# Reading the interface between a minibinder and TsaE

A phenylalanine on a loop marks this site on TsaE, a tRNA threonylcarbamoyladenosine biosynthesis protein from Candidatus Liptonbacteria. The site also includes leucines, isoleucines and several charged side chains. An 82-residue minibinder meets it with its third and fourth helices and the loop between them.

Target sequence: MIFGKKIIIKNEEEMMMVAEEAAKILVKKEEKRKGALMITLEGELGAGKTTFARGFLKALGVKRKITSPTFVLIKKYSLLKKTGFLKAYHADAYRLKDGDLEILGWREILENPENVVLVEWPERVREARTTGAVKIKFKHLKEGREVEIKNS

Starting binder: NKLEEEEKKLSKSEKRVLKEFKKEAKEQGDEYTEEHRKFFLELITGIRDNPINYGNPKTLMKTVKLLYRLVKEEVEAQRRRQ

Predicted structure:
């Protein structure tokens, strides 16, 4: 329904709604995974990536304040009620270079199928560009935003 | 001060990272100022829950160099905004 097509978003509230729907669908996919559910958020500054991440995490039951991890790099959240997932990680690679995520424990995070991982600016680091990730692209439009969700 | 008190509460592993961070700063000709302390504390506490094995010397030093680069960039950026 929201996958494989370009969605026009008029405001922050609509972005949060799309993020909530995506979270519900992706969590319910009962596929046998070898590692974490990885979601990449690609787009220009201000294109809605952090708003989407906030809505996504909120839909998974995160109650505490959700802020951009740009400076602190990776934030971890406990998931209380979601099927098959115990933790969510929200990473921002804007300030990182190839190999930096590995230094921060990235391999162990990704190897755990009980993890959900959201990565902003995935194009900045090689280790954030993996096959099998759900790829979400954000674009500015003259009015609003465009979001495209590809489940590969 | 408040930042110094926060620094004293770091774990043994985190204090080892800080010790090596200060050595890296000295090698680069930098001083460990209150600005460095502020951003170091933000970073080290932010990655506290990451699965980083500070007991491995290679991992420790790679982490130190990463943290130093990021702190230096932020200190320089803040000074330009002043």
């Amino acid at each position: 329904m929201i996958f494989g097509k370009k969605i026009i978003i008029k405001n922050e509230e609509e972005m949060m709604m799309v993020a909530e729907e995506a979270a519900k669908i992706l969590v319910k996919k009962e596929e046998k995974r070898k590692g974490a559910l990885m979601i990449t958020l690609e787009g220009e500054l201000g294109a809605g990536k952090t708003t989407f991440a906030r809505g996504f995490l909120k839909a998974l039951g995160v109650k505490r304040k959700i802020t951009s991890p740009t400076f602190v790099l990776i934030k971890k959240y406990s998931l209380l009620k979601k099927t098959g997932f115990l933790k969510a990680y929200h990473a921002d690679a804007y300030r990182l270079k190839d190999g930096d995520l590995e230094i921060l424990g990235w391999r162990e995070i990704l190897e755990n199928p009980e993890n959900v991982v959201l990565v902003e600016w995935p194009e900045r680091v090689r280790e954030a560009r993996t096959t099998g990730a759900v790829k979400i692209k954000f674009k500015h439009l003259k009015e609003g935003r465009e979001v495209e969700i590809k489940n590969s | 001060n408040k930042l110094e008190e926060e620094e004293k509460k770091l774990s043994k592993s985190e204090k080892r990272v800080l010790k090596e961070f200060k050595k890296e700063a000295k090698e680069q000709g930098d001083e460990y100022t209150e600005e460095h302390r502020k951003f170091f504390l933000e970073l080290i506490t932010g990655i506290r829950d990451n699965p980083i094995n500070y007991g491995n010397p290679k991992t420790l030093m790679k982490t130190v160099k990463l943290l130093y680069r990021l702190v230096k960039e932020e200190v320089e950026a803040q000074r330009r905004r002043q």

All structures and effects here are predictions, untested by experiment. Each mutant is built on the template, the best design so far, and compared with it; only a predicted gain changes the template.

## 1. P51N and K62I

Binder Pro51, in the loop, rests on target Gly105, Glu108 and Ile109, while Lys62 in helix 4 touches target Ile103. What do P51N and K62I do?

They bring a large predicted loss. Ile62 still touches Ile103, but Asn51 holds no lasting contact, which points to losing proline's fit and rigidity as the likelier cause.

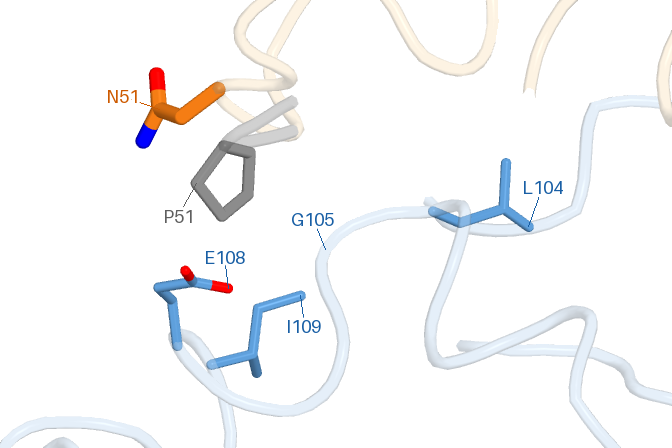
P51N beside target Leu104, Gly105, Glu108 and Ile109, with the old side chain gray, the new one orange and target residues blue. Only one of the repeated predictions is pictured each time, with dashes for its possible hydrogen bonds; the text counts only contacts that most of the models share.

## 2. I52G and L66A

Binder Ile52 touches target Leu104, and binder Leu66 covers target Asp100, Ile103 and Leu104. What follows from trimming both with I52G and L66A?

The pair is predicted to diminish binding. Gly52 only grazes the target, and Ala66 reaches Ile103 alone. Contacts gained elsewhere apparently cannot repay the lost hydrophobic cover on Leu104.

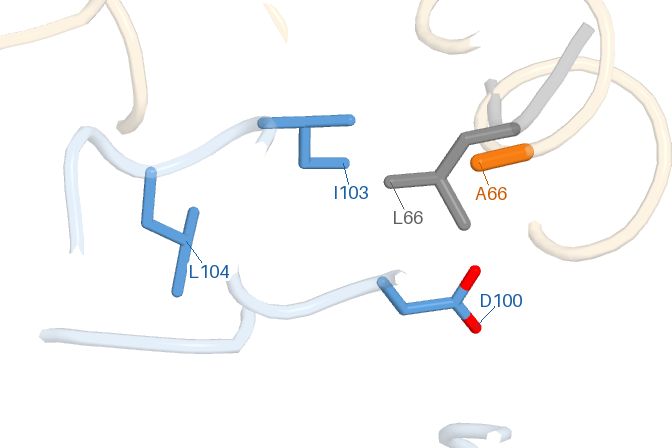
L66A with target Asp100, Ile103 and Leu104.

## 3. I47M and R69H

Binder Ile47 touches target Leu104. Binder Arg69 forms a salt bridge with target Asp100, lies against Lys97 and hydrogen-bonds to the Arg95 backbone. How do I47M and R69H fare?

This mutant is predicted to be deleterious. Met47 keeps the Leu104 contact, whereas His69 loses hold, probably because histidine is shorter and mostly uncharged.

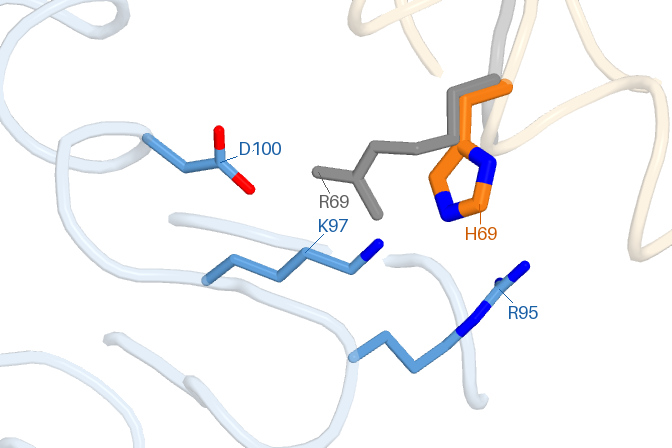
R69H with target Arg95, Lys97 and Asp100.

## 4. L43N, L66N and L70F

Three binder leucines face the target: Leu43 meets Phe71 and Leu73, Leu66 meets the helix carrying Leu104, and Leu70 meets Leu73 and Arg95. What happens with L43N, L66N and L70F?

The predicted loss is large. The binder cannot be placed reliably, so its new contacts are unknown. Two polar amides plausibly suit this hydrophobic surface poorly, but no single replacement can be blamed.

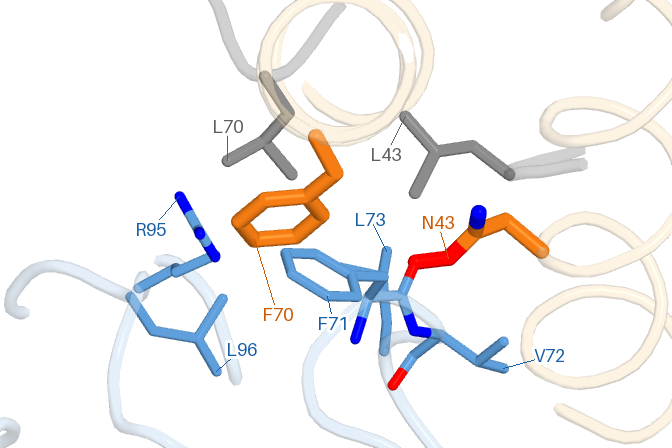
L70F and L43N with target Phe71, Leu73 and Arg95.

## 5. E42L, L70N and E73N

Binder Glu42 touches target Phe71, Leu70 lies on target Leu73 and Arg95, and binder Glu73 pairs with that arginine. Do E42L, L70N and E73N help or hurt?

They are predicted to diminish binding. Leu42 still touches Phe71, but Asn70 makes only glancing contacts and Asn73 loses the salt bridge. A looser helix 4 is the likely cost.

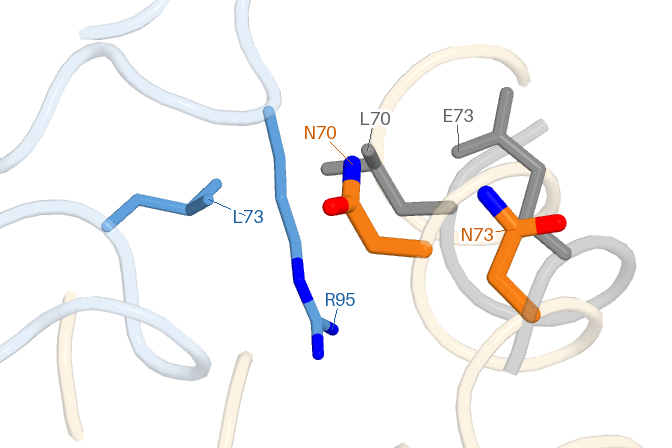
L70N and E73N with target Leu73 and Arg95.

## 6. F39L, G46N and V71I

Binder Phe39 leans on target Phe71, Gly46 skims target Val72 and Ile74, and binder Val71 has no stable contact. What do F39L, G46N and V71I bring?

They are predicted to be beneficial, and all three enter the template. Leu39 touches target Thr70 and Phe71, Asn46 hydrogen-bonds to the target Leu73 backbone, and Ile71 brushes Phe71. Binder Glu42 trades its Phe71 contact for hydrogen bonds to Thr70. The added polar links to this target loop may explain the gain, though credit cannot be divided.

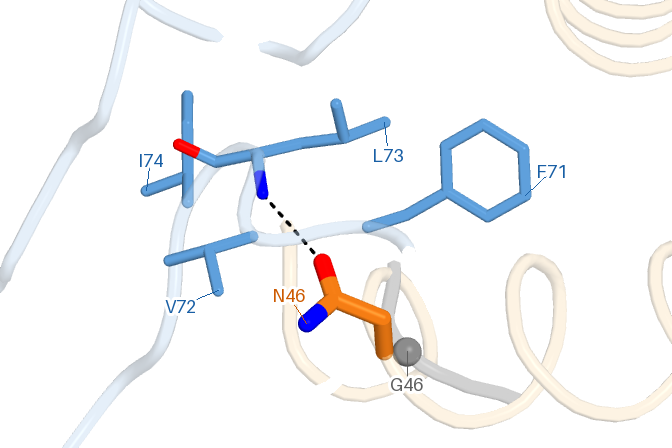
G46N with target Phe71, Val72, Leu73 and Ile74.

## 7. K2E and H36A

Neither Lys2 in binder helix 1 nor His36 in helix 3 steadily touches the target. What is the effect of K2E and H36A?

The pair is predicted to be neutral and is not kept. Neither new residue engages the target, which presumably lets even a charge reversal pass.

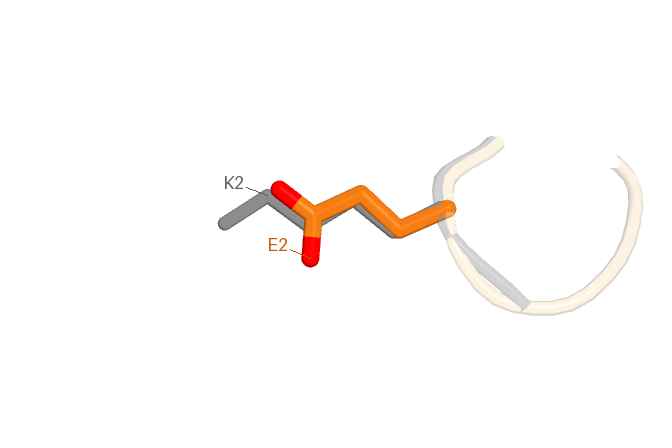
K2E, with no target residue near enough to draw.

## 8. L66K, R69Y and L70I

In binder helix 4, Leu66 covers target Ile103 and Leu104, Arg69 pairs with target Asp100, and Leu70 contacts target Phe71, Leu73, Arg95 and Leu96. How do L66K, R69Y and L70I compare?

They are predicted to be strongly deleterious. Lys66 takes over the Asp100 salt bridge but leaves Leu104, Tyr69 disengages, and Ile70 no longer nestles against Arg95 or Leu96. Binder Glu42 also loses its hydrogen bonds. Relocating a salt bridge seems not to compensate for lost packing.

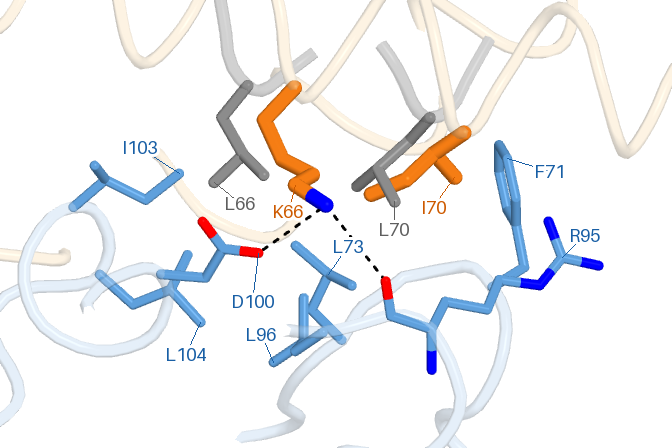
L70I and L66K with target Phe71, Leu73, Arg95, Asp100 and Leu104.

## 9. N50Y and E73F

Binder Asn50 hydrogen-bonds to the target Leu104 backbone, and Glu73 now only grazes target Lys97. What do the aromatic replacements N50Y and E73F do?

The result is a predicted loss. Tyr50 touches target Ile74 and Leu104 and bonds to the Ile74 backbone, while Phe73 finds no partner. Binder Asn46, Ile47 and Pro51 each lose a contact, suggesting that the bulky tyrosine displaces its neighbors.

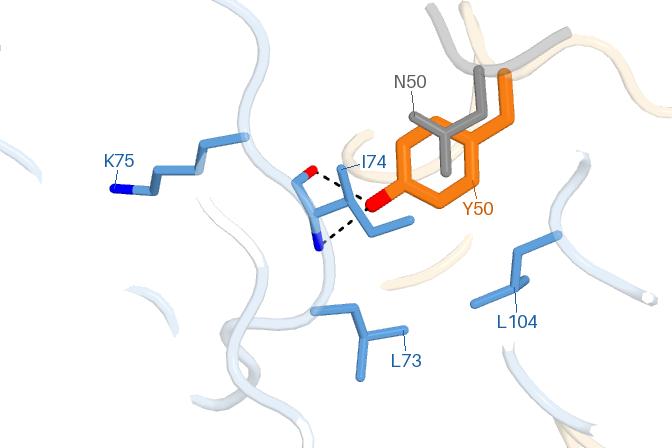
N50Y with target Leu73, Ile74, Lys75 and Leu104.

## 10. N50K, P51V and I71V

Binder Asn50 bonds to target Leu104, Pro51 sits on target Gly105, Glu108 and Ile109, and Ile71 brushes target Phe71. Where do N50K, P51V and I71V lead?

Binding is predicted to diminish. Lys50 touches target Ile74 and bonds to its backbone, Val71 still brushes Phe71, and Val51 makes only faint contacts. As in mutant 1, removing proline may unseat the loop.

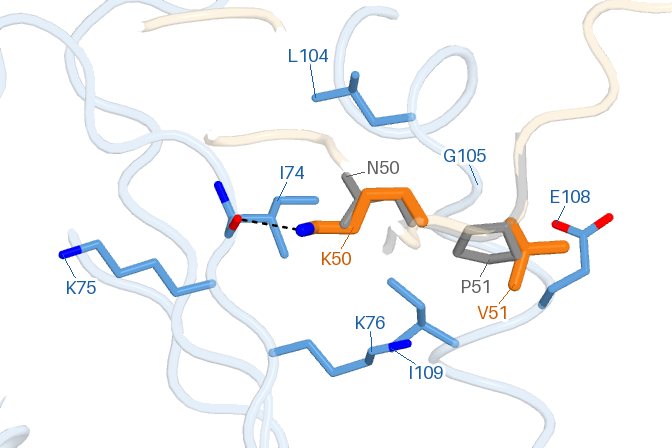
P51V and N50K with target Ile74, Leu104, Gly105, Glu108 and Ile109.

## 11. E24Y, L39G and P57E

Binder Leu39 touches target Thr70 and Phe71, while binder Glu24 and Pro57 lack steady contacts. What comes of E24Y, L39G and P57E?

The mutant is predicted to be deleterious. Tyr24 and Glu57 stay off the interface, Gly39 scarcely reaches Phe71, and binder Leu70 also leaves that ring. Uncovering Phe71 is the probable cost.

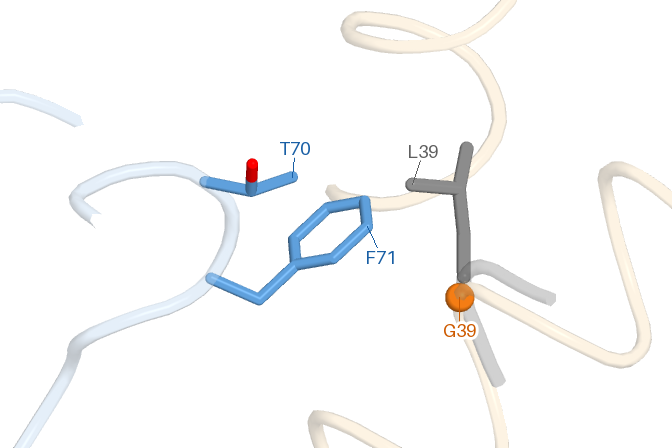
L39G with target Thr70 and Phe71.

## 12. N50L and N53D

In the binder loop, Asn50 hydrogen-bonds to the target Leu104 backbone, and Asn53 has no regular partner. How do N50L and N53D fare?

They are predicted to boost binding, and both join the template. Leu50 gives up the hydrogen bond and settles among target Ile74, Tyr89 and Leu104, while binder Asn46 adds a bond to the Ile74 backbone. Leucine seems to fit this hydrophobic patch without tyrosine's bulk or lysine's charge. Asp53 makes no stable contact, although it may contribute.

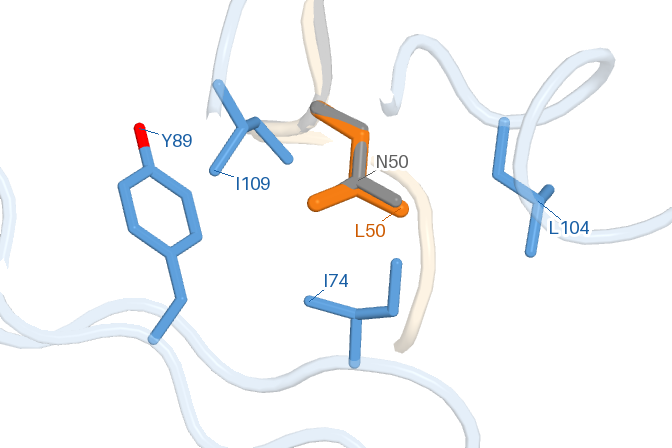
N50L with target Ile74, Tyr89, Leu104 and Ile109.

## 13. Y54F and T59S

Binder Tyr54 has no lasting target contact, and Thr59 only skims target Ile103. What do Y54F and T59S change?

They give a predicted gain, and this mutant becomes the template. Neither Phe54 nor Ser59 steadily touches the target, so the contacts do not explain the result.

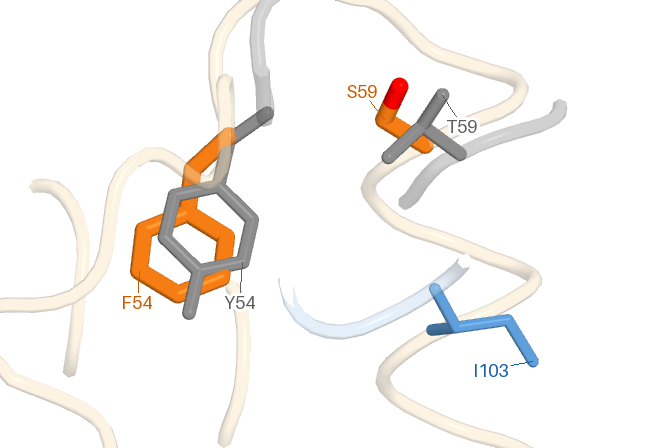
T59S and Y54F with target Ile103.

## 14. I47T and R69I

Binder Ile47 rests on target Leu104, and Arg69 pairs with target Asp100 beside Lys97. What follows from I47T and R69I?

A loss is predicted. Neither new side chain holds the target, and binder Leu39 and Glu42 let go of target Thr70. The missing hydrophobic contact and salt bridge could both contribute.

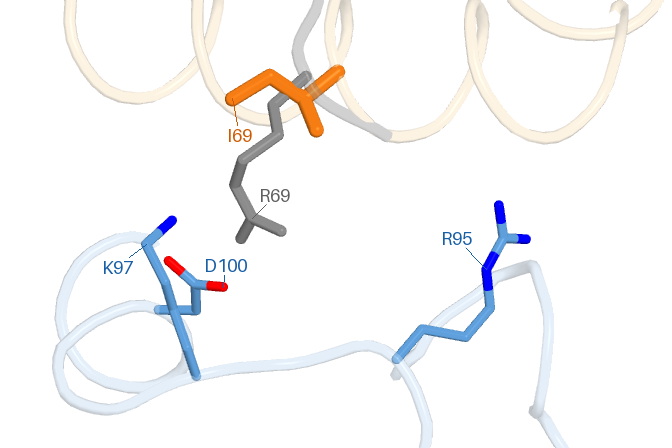
R69I with target Arg95, Lys97 and Asp100.

## 15. L70F, E73P and E74P

Binder Leu70 touches target Phe71, Leu73 and Arg95, and Glu73 grazes target Lys97. Binder Glu74 meets target Thr70 and Phe71 and pairs with Arg95. What do L70F, E73P and E74P do?

They are predicted to be deleterious. Phe70 keeps leucine's contacts and adds target Leu96, but Pro73 merely brushes Arg95 and Pro74 retains only Phe71. The lost salt bridge and the strain of consecutive prolines in a helix probably outweigh the extra packing.

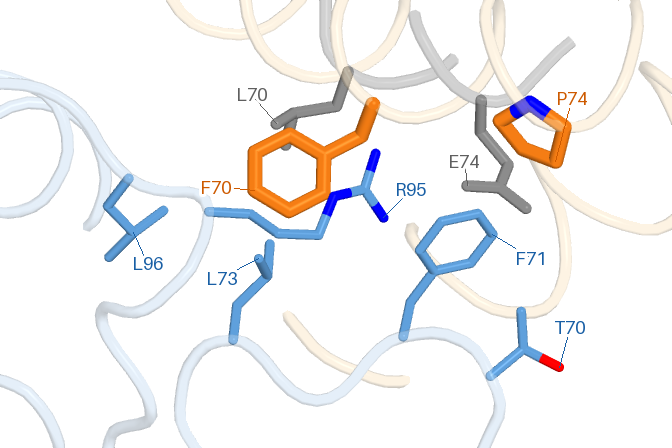
L70F and E74P with target Thr70, Phe71, Leu73, Arg95 and Leu96.

## 16. L39Y and I71R

Binder Leu39 and Ile71 both lie against target Phe71, with Leu39 also reaching target Thr70. How do L39Y and I71R compare?

They are predicted to diminish binding sharply. Tyr39 keeps only Phe71, Arg71 disengages, and binder Glu42 and Leu43 lose target Thr70 and Leu73, respectively. The space around Phe71 appears to suit medium aliphatic side chains better than bulky or charged ones.

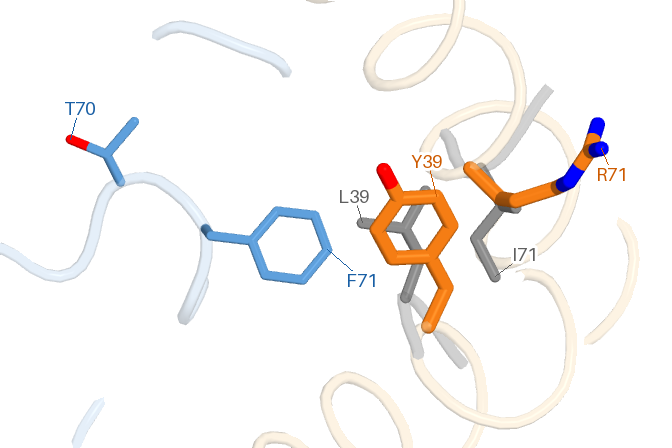
L39Y and I71R with target Thr70 and Phe71.

## 17. R69E and I71K

Binder Arg69 pairs with target Asp100 but lies near the like-charged target Lys97, and Ile71 touches target Phe71. What happens with R69E and I71K?

A large loss is predicted. Glu69 finds no steady partner, Lys71 only grazes target Phe71 and Arg95, and binder Leu39 loses its contacts. Repulsion between Glu69 and Asp100, and between Lys71 and Arg95, is a plausible cause.

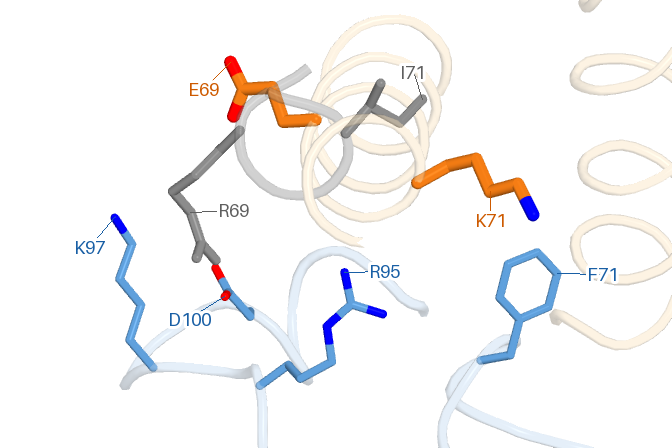
R69E and I71K with target Phe71, Arg95, Lys97 and Asp100.

## What TsaE wants from a binder

The best design is mutant 13, which carries F39L, G46N, N50L, N53D, Y54F, T59S and V71I. It shows a large predicted gain over the start, with a confidently modelled interface.

Final binder: NKLEEEEKKLSKSEKRVLKEFKKEAKEQGDEYTEEHRKLFLELITNIRDLPIDFGNPKSLMKTVKLLYRLIKEEVEAQRRRQ

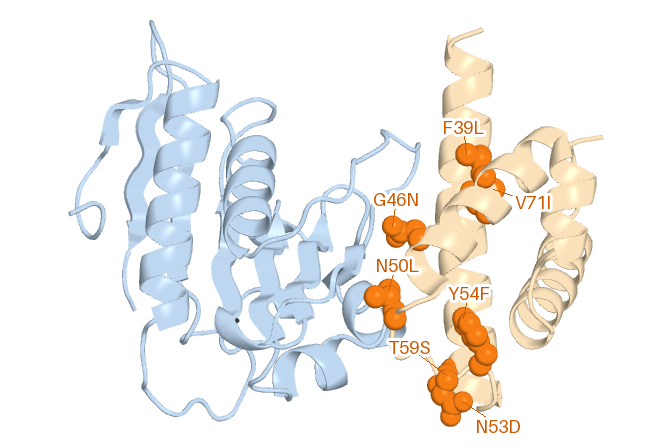
The final complex, with the target pale blue, the binder pale orange and side chains that differ from the start as orange spheres.

The predictions favor aliphatic cover on two target patches. Binder Leu39, Leu43, Leu70 and Ile71 surround target Phe71, while binder Ile47, Leu50, Ile52 and Leu66 gather around target Leu104, with Pro51 seating the binder loop alongside.

They also favor specific polar partners: binder Glu42 hydrogen-bonding to target Thr70, Asn46 to the target backbone at Leu73 and Ile74, and binder Arg69 and Glu74 forming salt bridges with target Asp100 and Arg95, respectively.

Because replacements always come in groups, these preferences are inferences. With that caution, the predictions argue against replacing Pro51 or Arg69, putting prolines late in helix 4, introducing tyrosine at 39 or 50, or making the hydrophobic contact positions tiny, polar or charged.